The target is protein fem-1 homolog B-like from Hydra vulgaris: MNQENKRTKIDYAAQNGRLEVIKYLHSKGYKGTEWTINYAAMNGHLEILKYLHELGYKGDKWAINCAAMNGHLEVVKYLHELGYKGTDEAIINAAIRGYLEVIKYLHELGYKGDECAFNCAAMKGHLEVLKYLHELGYKGDDLTINNAAEYGHLE

The starting design is a minibinder of 75 residues: MKKTLFYVRVYLMESKQPDFIRDVYKARDEFIEKGLSPEELIKKLEDIVKEFEEDGYPDAPEAKKIVEKIRKALQ

A model of the two together, with the target as the first chain:
């Protein structure tokens, strides 16, 4: 069977916050994957992220996007300081999940939510996020005809 | 399609399972990059769930529900 993008032992340890397990596996020659950084970022494991970067691991656009998805503001800040760049998906993910402080930070960095972020927050009922996005000028007007019908379909 | 990506984004966020999130993101990127149809994307998502079921992943039932919600939303 061909190898796939399945989690390795190091990926599993990175996801689950097991720094000493990672150190042991590394000493035995085990390797992570292109997603090792992203797994640690997704779960907010800042000390592991620092260690993996010392070992030469590199993440991609998904590192910030995944950290934002789960509300890990400290990880988002750390990755940004290292020069990582996410996509607008980061602020959209934070809006869907209701992580207002992450949204504010990403907005200060120049990330732009779109009408999708507003509509997703509305569908999920995140009122504080909706108020913030409204203050920034995002509106549901351009999407009202189509999204009202779709929301009514789901509700 | 804008509608397709909207529902995938909204329902994917019901999961906290890293493997499922990774696999869905990869399928979504392929959908965008290769111009797949919404039905082709849905089939890729269903294939991900099937693999989880065959591998005995404990989160397979949650993943299945998520993909079913996406399919229904796009009908």
């Amino acid at each position: 069977m061909n190898q796939e993008n399945k989690r390795t032992k190091i990926d599993y340890a990175a996801q689950n916050g097991r720094l000493e397990v990672i150190k042991y596996l590394h000493s035995k020659g085990y390797k992570g994957t292109e997603w090792t950084i992203n797994y640690a970022a997704m779960n907010g494991h800042l000390e592991i992220l620092k260690y993996l970067h010392e070992l030469g691991y590199k993440g991609d656009k998904w590192a910030i996007n995944c950290a934002a998805m789960n509300g890990h503001l400290e990880v988002v800040k750390y990755l940004h300081e290292l020069g990582y760049k996410g996509t607008d998906e980061a602020i959209i993910n934070a809006a869907i999940r209701g992580y207002l402080e992450v949204i504010k930070y990403l907005h200060e960095l120049g990330y732009k939510g779109d009408e999708c972020a507003f509509n997703c927050a509305a569908m999920k009922g995140h009122l504080e996020v909706l108020k913030y996005l409204h203050e920034l000028g995002y509106k549901g007007d351009d999407l009202t005809i189509n999204n009202a019908a779709e929301y009514g379909h789901l509700e | 399609m804008k509608k397709t990506l909207f529902y995938v984004r909204v329902y994917l966020m019901e999961s906290k399972q890293p493997d499922f999130i990774r696999d869905v993101y990869k399928a979504r990127d392929e959908f965008i990059e290769k111009g797949l149809s919404p039905e082709e994307l849905i089939k890729k998502l269903e294939d991900i769930v099937k693999e989880f079921e065959e591998d005995g992943y404990p989160d397979a039932p949650e993943a299945k529900k998520i993909v079913e919600k996406i399919r229904k939303a796009l009908q």

The site lies mostly on the target's helices. It offers aromatic and other nonpolar side chains, including W35, Y39, M42, W62, M69, I92 and I96, interspersed with charged ones such as R7, K61, E89, R97 and D114. The starting binder meets it mainly with the first two of its three helices.

All structures and binding outcomes here are computed predictions, with no experiment behind them. Each mutant is made from the running best, initially the starting design, and compared with it. Edited positions always belong to the binder.

The first mutant takes Y to R at position 11 and R to Y at position 28. The thing to know about this pair is that it leaves predicted binding about the same. Position 11, in helix 1, only grazes the target either way. In helix 2, Y28 replaces a salt bridge to target E89 with a hydrogen bond and rests against target W62, perhaps an even trade. Neither edit is kept.

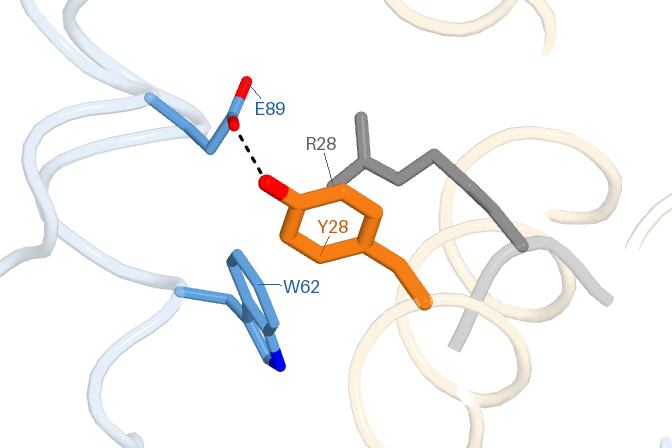
R to Y at position 28 beside target W62 and E89, with the old side chain gray, the new one orange and target residues blue. Only one of the repeated predictions is pictured each time, with dashes for its possible hydrogen bonds; the description keeps to bonds found in a majority of the models.

Probably, R to A at position 9 leaves the binder holding the target far more tightly, as modelled. In helix 1, R9 forms a salt bridge with target E89 and lies against I92 and C116, whereas alanine just brushes target I96. Meanwhile binder Y25 gains contact with target W35, and binder R28 with target W62. Removing bulk may let helix 2 settle, outweighing the lost salt bridge. This becomes the running best.

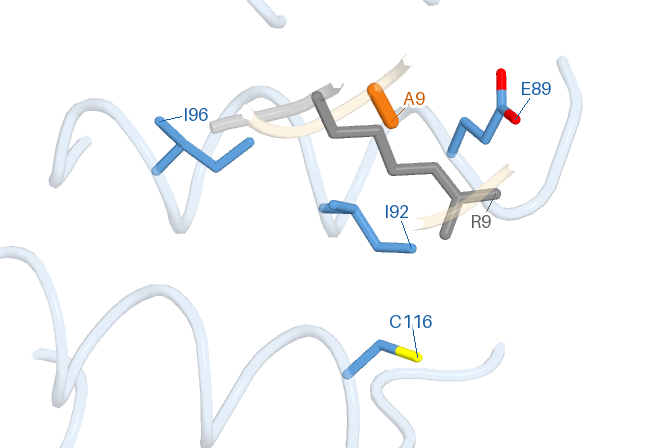
R to A at position 9, with target E89, I92, I96 and C116.

Under A to R at position 9, R to A at position 28 and S to T at position 37, predicted binding is far worse. R9 recovers its old contacts, A28 gives up target W62 and E89, and loop position 37 stays off the interface. The previous mutant makes R9 a likely contributor, though the loss at 28 may add to the cost. All three are dropped.

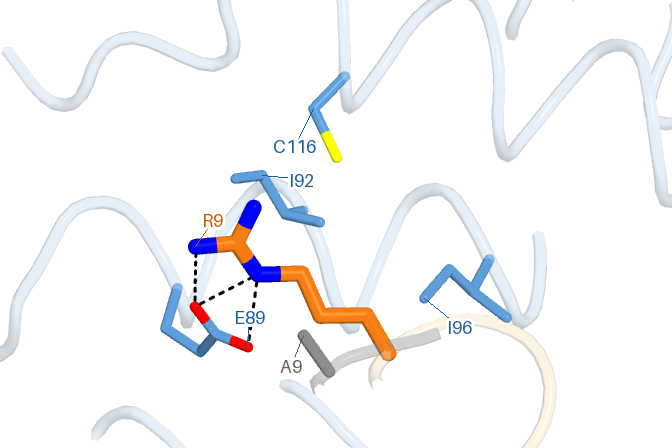
A to R at position 9, with target E89, I92, I96 and C116.

Next come M to I at position 13, R to E at position 22 and K to H at position 26. The predicted verdict is a greatly impaired binder, with no reliable placement on the target. Beforehand, M13 nestles among target M69, N93, I96 and R97, R22 engages target W35 and Y39, and K26 pairs with target E34. Both binding helices are disturbed at once, so blame cannot be assigned. The running best stands.

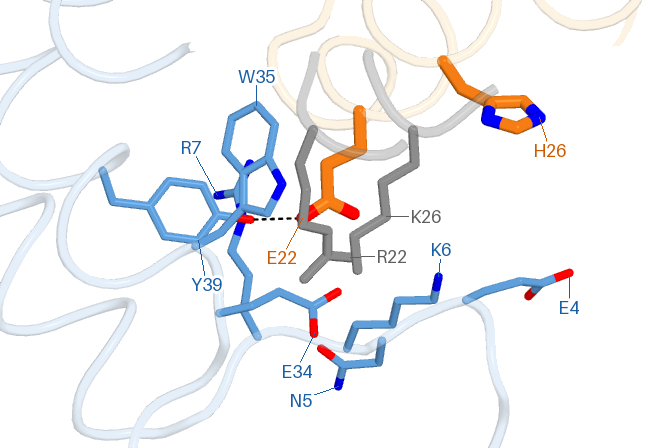
R to E at position 22 and K to H at position 26, near target E34, W35 and Y39.

The thing to know about R to K at position 22 with I to E at position 32 is that it strengthens the predicted interaction. K22 stays against target W35 but lacks arginine's hydrogen bond to target Y39. Further along helix 2, E32 just reaches target K61, where isoleucine made no lasting contact. The opposite charges may help, though neither edit is tested alone. Both are carried forward.

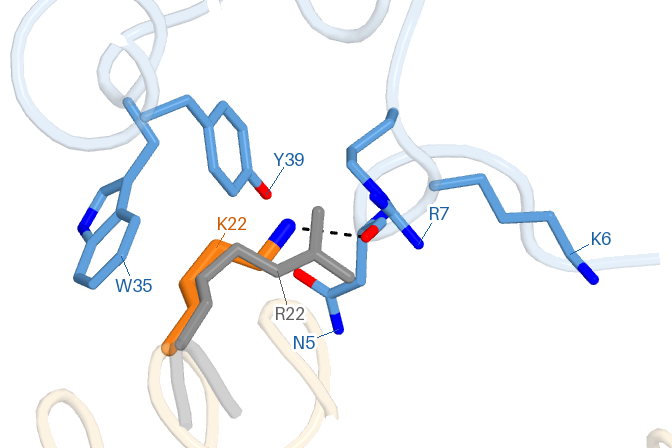
R to K at position 22, near target R7, W35 and Y39.

Probably, K to F at position 22 with D to W at position 29 leaves the binder attached far less tightly, by prediction. The pose shifts, and position 22 leaves target W35 for Q15 and M42. W29 lies against target W35 and W62 and hydrogen-bonds to D60, but loses aspartate's salt bridge to target K61 and hydrogen bond to W62. The added aromatic surface apparently does not compensate, and the mutant is discarded.

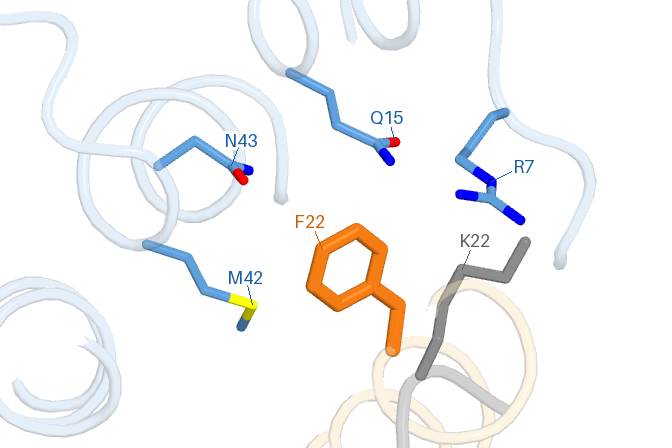
K to F at position 22, near target Q15 and M42, with the old binder laid onto the new pose.

Under F to A at position 6 and D to E at position 29, computed binding is far worse. In helix 1, A6 keeps target C116 but loses C120. E29 still touches target K61, yet the salt bridge and the hold on target W62 disappear. Keeping a charge does not guarantee keeping its geometry. Either edit could be responsible, and neither is retained.

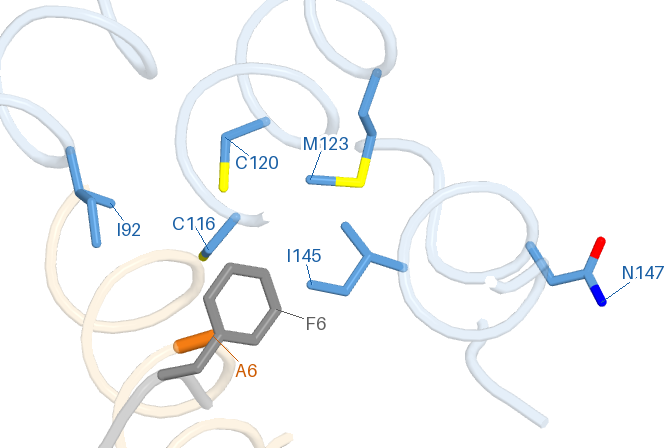
F to A at position 6, near target I92, C116 and C120.

Now take F to R at position 6, D to W at position 19 and Y to E at position 57. The predicted verdict is an impaired binder. R6 keeps target C116 and C120 and adds N119. W19, in helix 2, spreads over target R7, D11, Y12, Q15 and Y39 but forfeits the salt bridge to R7. Binder loop residue E57 now pairs with that arginine, possibly a partial compensation. The running best is unchanged.

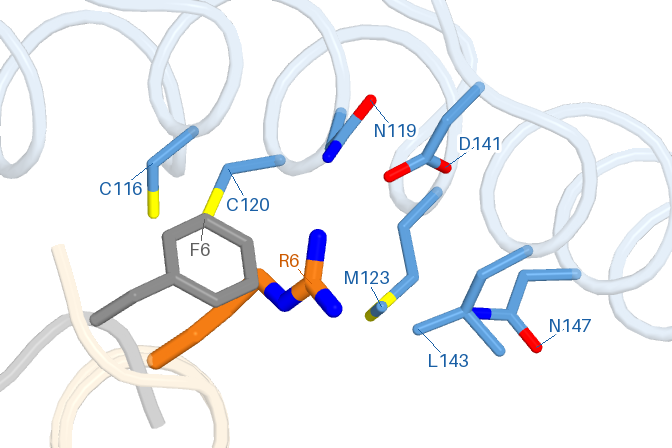
F to R at position 6, near target C116, N119 and C120.

The thing to know about combining F to R at position 6, V to K at position 10 and D to W at position 19 is that it greatly weakens the predicted interaction. In a shifted pose, R6 pairs with target D114, K10 trades target I96 and Y151 for C120, and W19 again loses the salt bridge to target R7. Lysine may suit valine's nonpolar surroundings poorly, but its share is unknown. Nothing is kept.

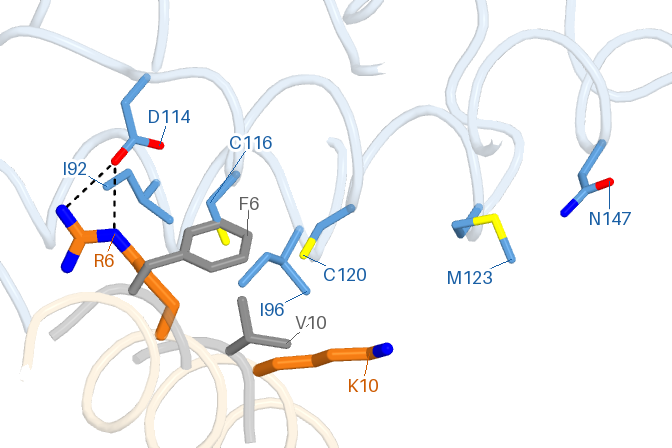
F to R at position 6 and V to K at position 10, near target I96, D114, C116 and C120.

Probably, D to W at position 19 alone leaves a far looser complex, as modelled. Tryptophan touches a broad patch from target R7 to Y39, but cannot replace aspartate's charge pairing with R7. Binder F6 also loses target C116, and binder V10 loses target I96. A small, complementary acid seems worth more here than a large ring, so D19 stays.

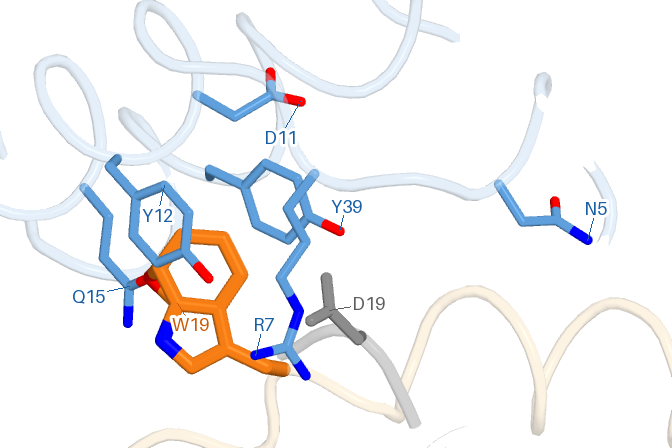
D to W at position 19, with target R7, D11, Y12, Q15 and Y39.

Under R to K at position 28, predicted binding is essentially unaffected. Lysine preserves the salt bridge to target E89, while losing both the contact with target W62 and the close approach to positively charged target K61. Lost packing and relieved repulsion may cancel. The edit is not adopted.

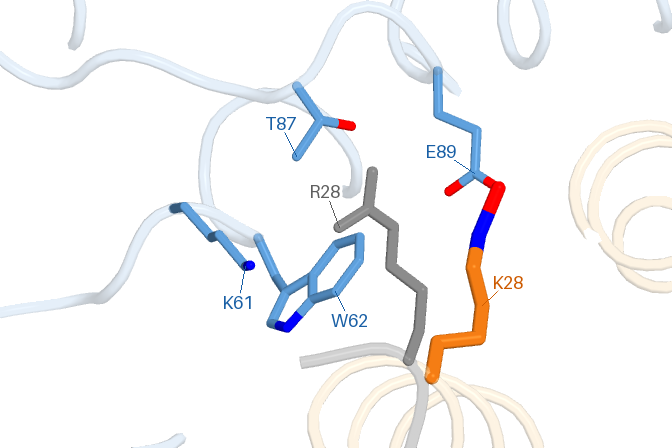
R to K at position 28, with target K61, W62 and E89.

Consider F to R at position 6, S to T at position 15 and R to I at position 28. The predicted verdict is an improved binder. R6 gives up target C120 but keeps C116 and forms a salt bridge with D114. Loop residue T15 turns a faint contact with target R97 into a backbone hydrogen bond. I28 loses target E89 but rests on W62 without bringing a positive charge near K61. Better charge matching is a plausible reason, and all three enter the running best together.

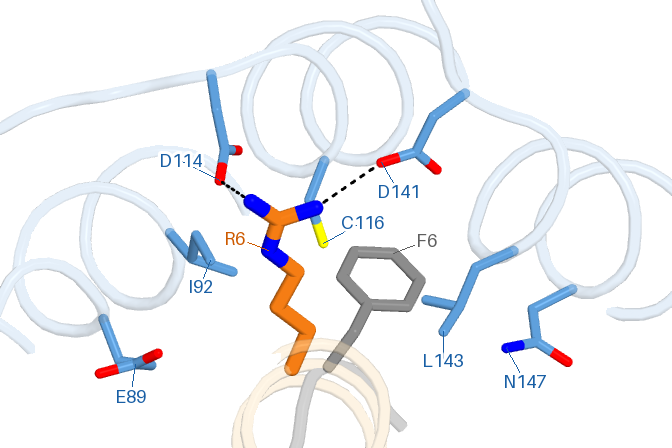
F to R at position 6, near target I92, D114 and C116.

The thing to know about K to W at position 22 with D to Y at position 55 is that it sharply weakens the predicted interaction, leaving no trustworthy pose. In the running best, K22 lies on target W35, and D55 in helix 3 skims target M1. This is another failure involving an aromatic at 22, which suggests a poor fit, though each comes with a second edit. Both edits are dropped.

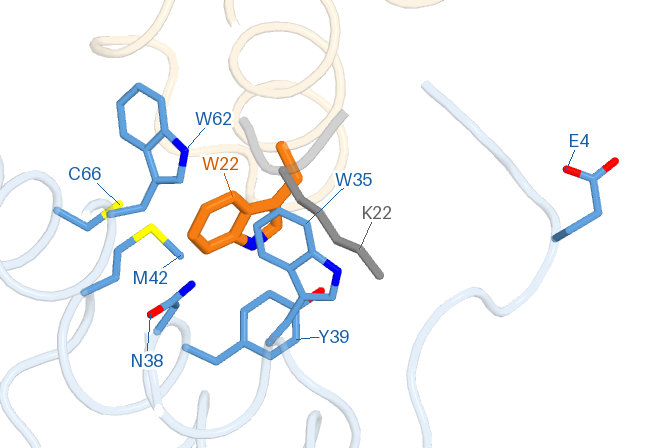
K to W at position 22, near target W35, Y39 and M42.

Probably, Q to D at position 17 with F to T at position 52 leaves the modelled binding about as tight as before. Loop position 17 loses a glancing contact with target R7, and position 52 in helix 3 gains one with target M1. Both changes are peripheral, and the running best stands.

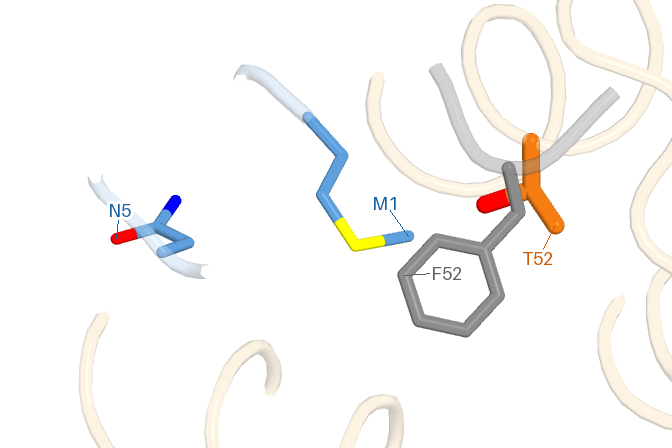
F to T at position 52, with target M1 and N5.

Under Y to T at position 7 and Q to D at position 17, predicted binding is better. Y7 in helix 1 only grazes target N147, as Q17 does target R7, and neither replacement makes a persistent contact. The contacts do not explain this gain. Both edits are carried forward.

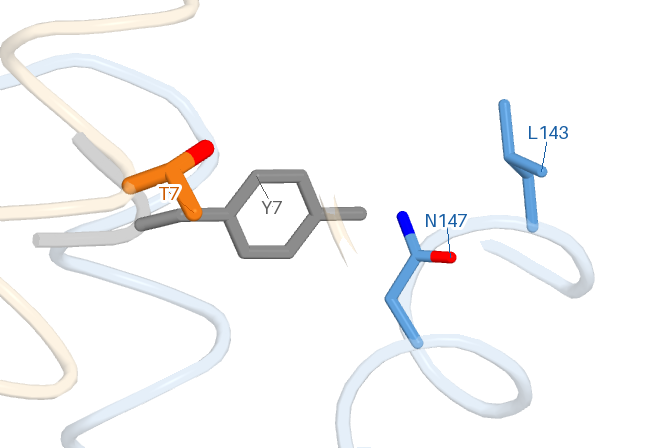
Y to T at position 7, with target L143 and N147.

For D to P at position 55, the predicted verdict is an impaired binder. D55 now rests against target N2, and proline loses that contact. Proline also lacks the backbone NH used in helical hydrogen bonding, so it may distort helix 3. Aspartate remains.

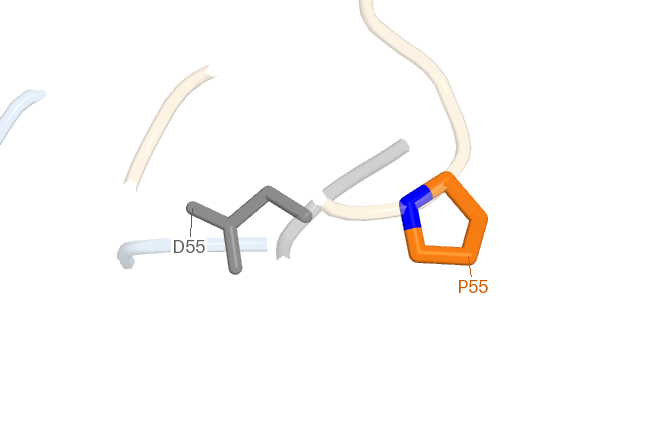
D to P at position 55, with the old binder laid onto the new pose and no target residue near enough to draw.

The thing to know about R to Q at position 6, K to R at position 16 and Y to E at position 25 is that together they greatly weaken the predicted interaction. No dependable pose emerges. Beforehand, R6 pairs with target D114, loop residue K16 leans on target R97, and Y25 in helix 2 sits among target W35, W62 and M69. Burying an acid in that nonpolar cluster is a likely cost, though it is not isolated. The mutant is set aside.

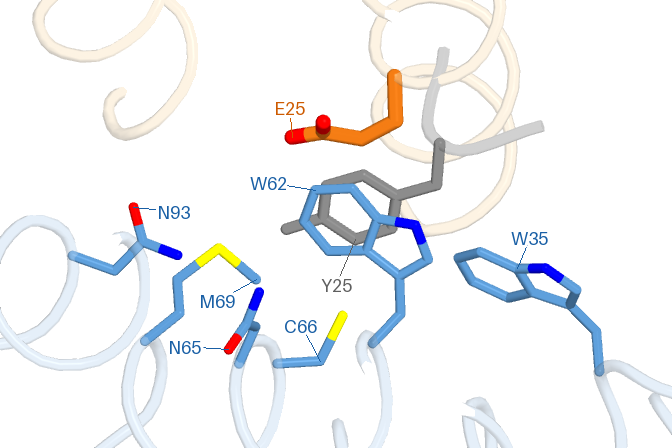
Y to E at position 25, among target W35, W62 and M69.

Probably, Y to V at position 11 with M to W at position 13 leaves the binder less tightly bound, by prediction. Position 11 has no lasting contact either way. W13 keeps target I96 and the backbone hydrogen bond to R97, but leaves target M69 and N93 for K124 as the pose shifts. The rigid ring may not fit where flexible methionine does. Neither edit is kept.

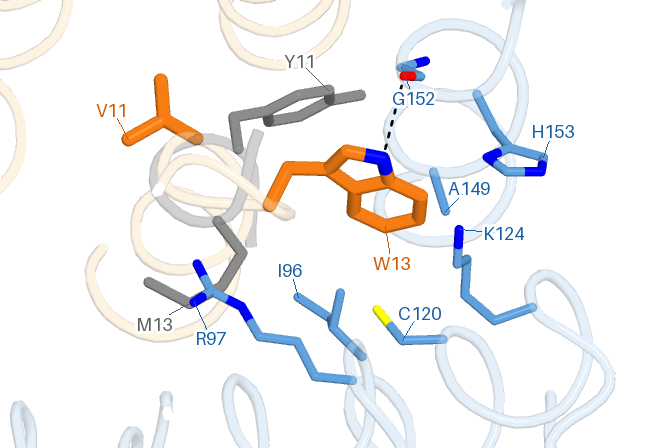
M to W at position 13 and Y to V at position 11, near target I96, R97 and K124.

Under A to S at position 9, computed binding is about the same. Serine keeps alanine's contact with target E89 and adds a hydrogen bond to target N93, without evident benefit. Taken with the arginine results, this suggests that small size is what matters here. Alanine stays.

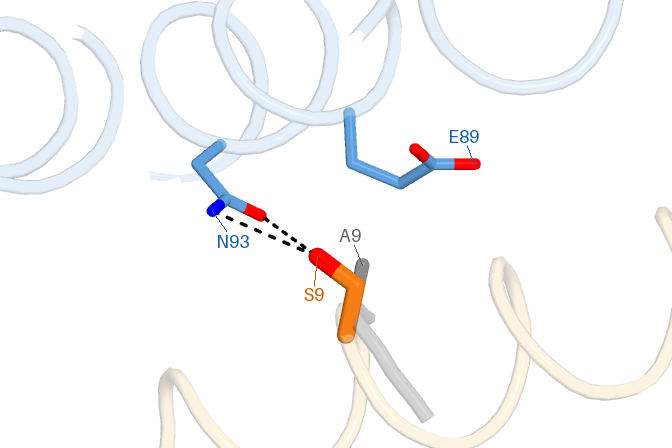
A to S at position 9, with target E89 and N93.

The best design overall is: MKKTLRTVAVYLMETKDPDFIKDVYKAIDEFEEKGLSPEELIKKLEDIVKEFEEDGYPDAPEAKKIVEKIRKALQ

It carries the new residues R6, T7, A9, T15, D17, K22, I28 and E32. Its interface is confidently modelled, and its predicted binding is far better than that of the start.

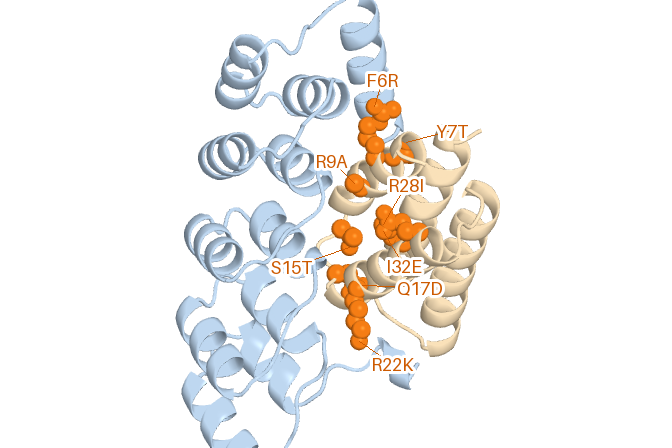
The final complex, with the target pale blue, the binder pale orange and side chains that differ from the start as orange spheres.

On binder helix 1, the predictions favor a small residue at 9, alanine or serine, the clearest gain traced to a single position. Evidence from combined edits supports arginine at 6 for target D114, valine at 10 for target I96 and C120, and methionine at 13 between target M69 and I96. The following loop holds target R97 through a backbone hydrogen bond.

On helix 2, they favor aspartate at 19 facing target R7. Less directly, they support lysine at 22 along target W35, tyrosine at 25 among target W35, W62 and M69, and aspartate at 29 with glutamate at 32 beside target K61. Position 28 is more tolerant, and isoleucine against target W62 serves without a salt bridge.

The predictions argue against arginine at 9, tryptophan at 19 and proline at 55, each tested on its own. Aromatics at 22, tryptophan at 13, an acid at 25 and larger residues at 29 are also suspect, although each fares poorly only in the company of other edits, never having been tried alone.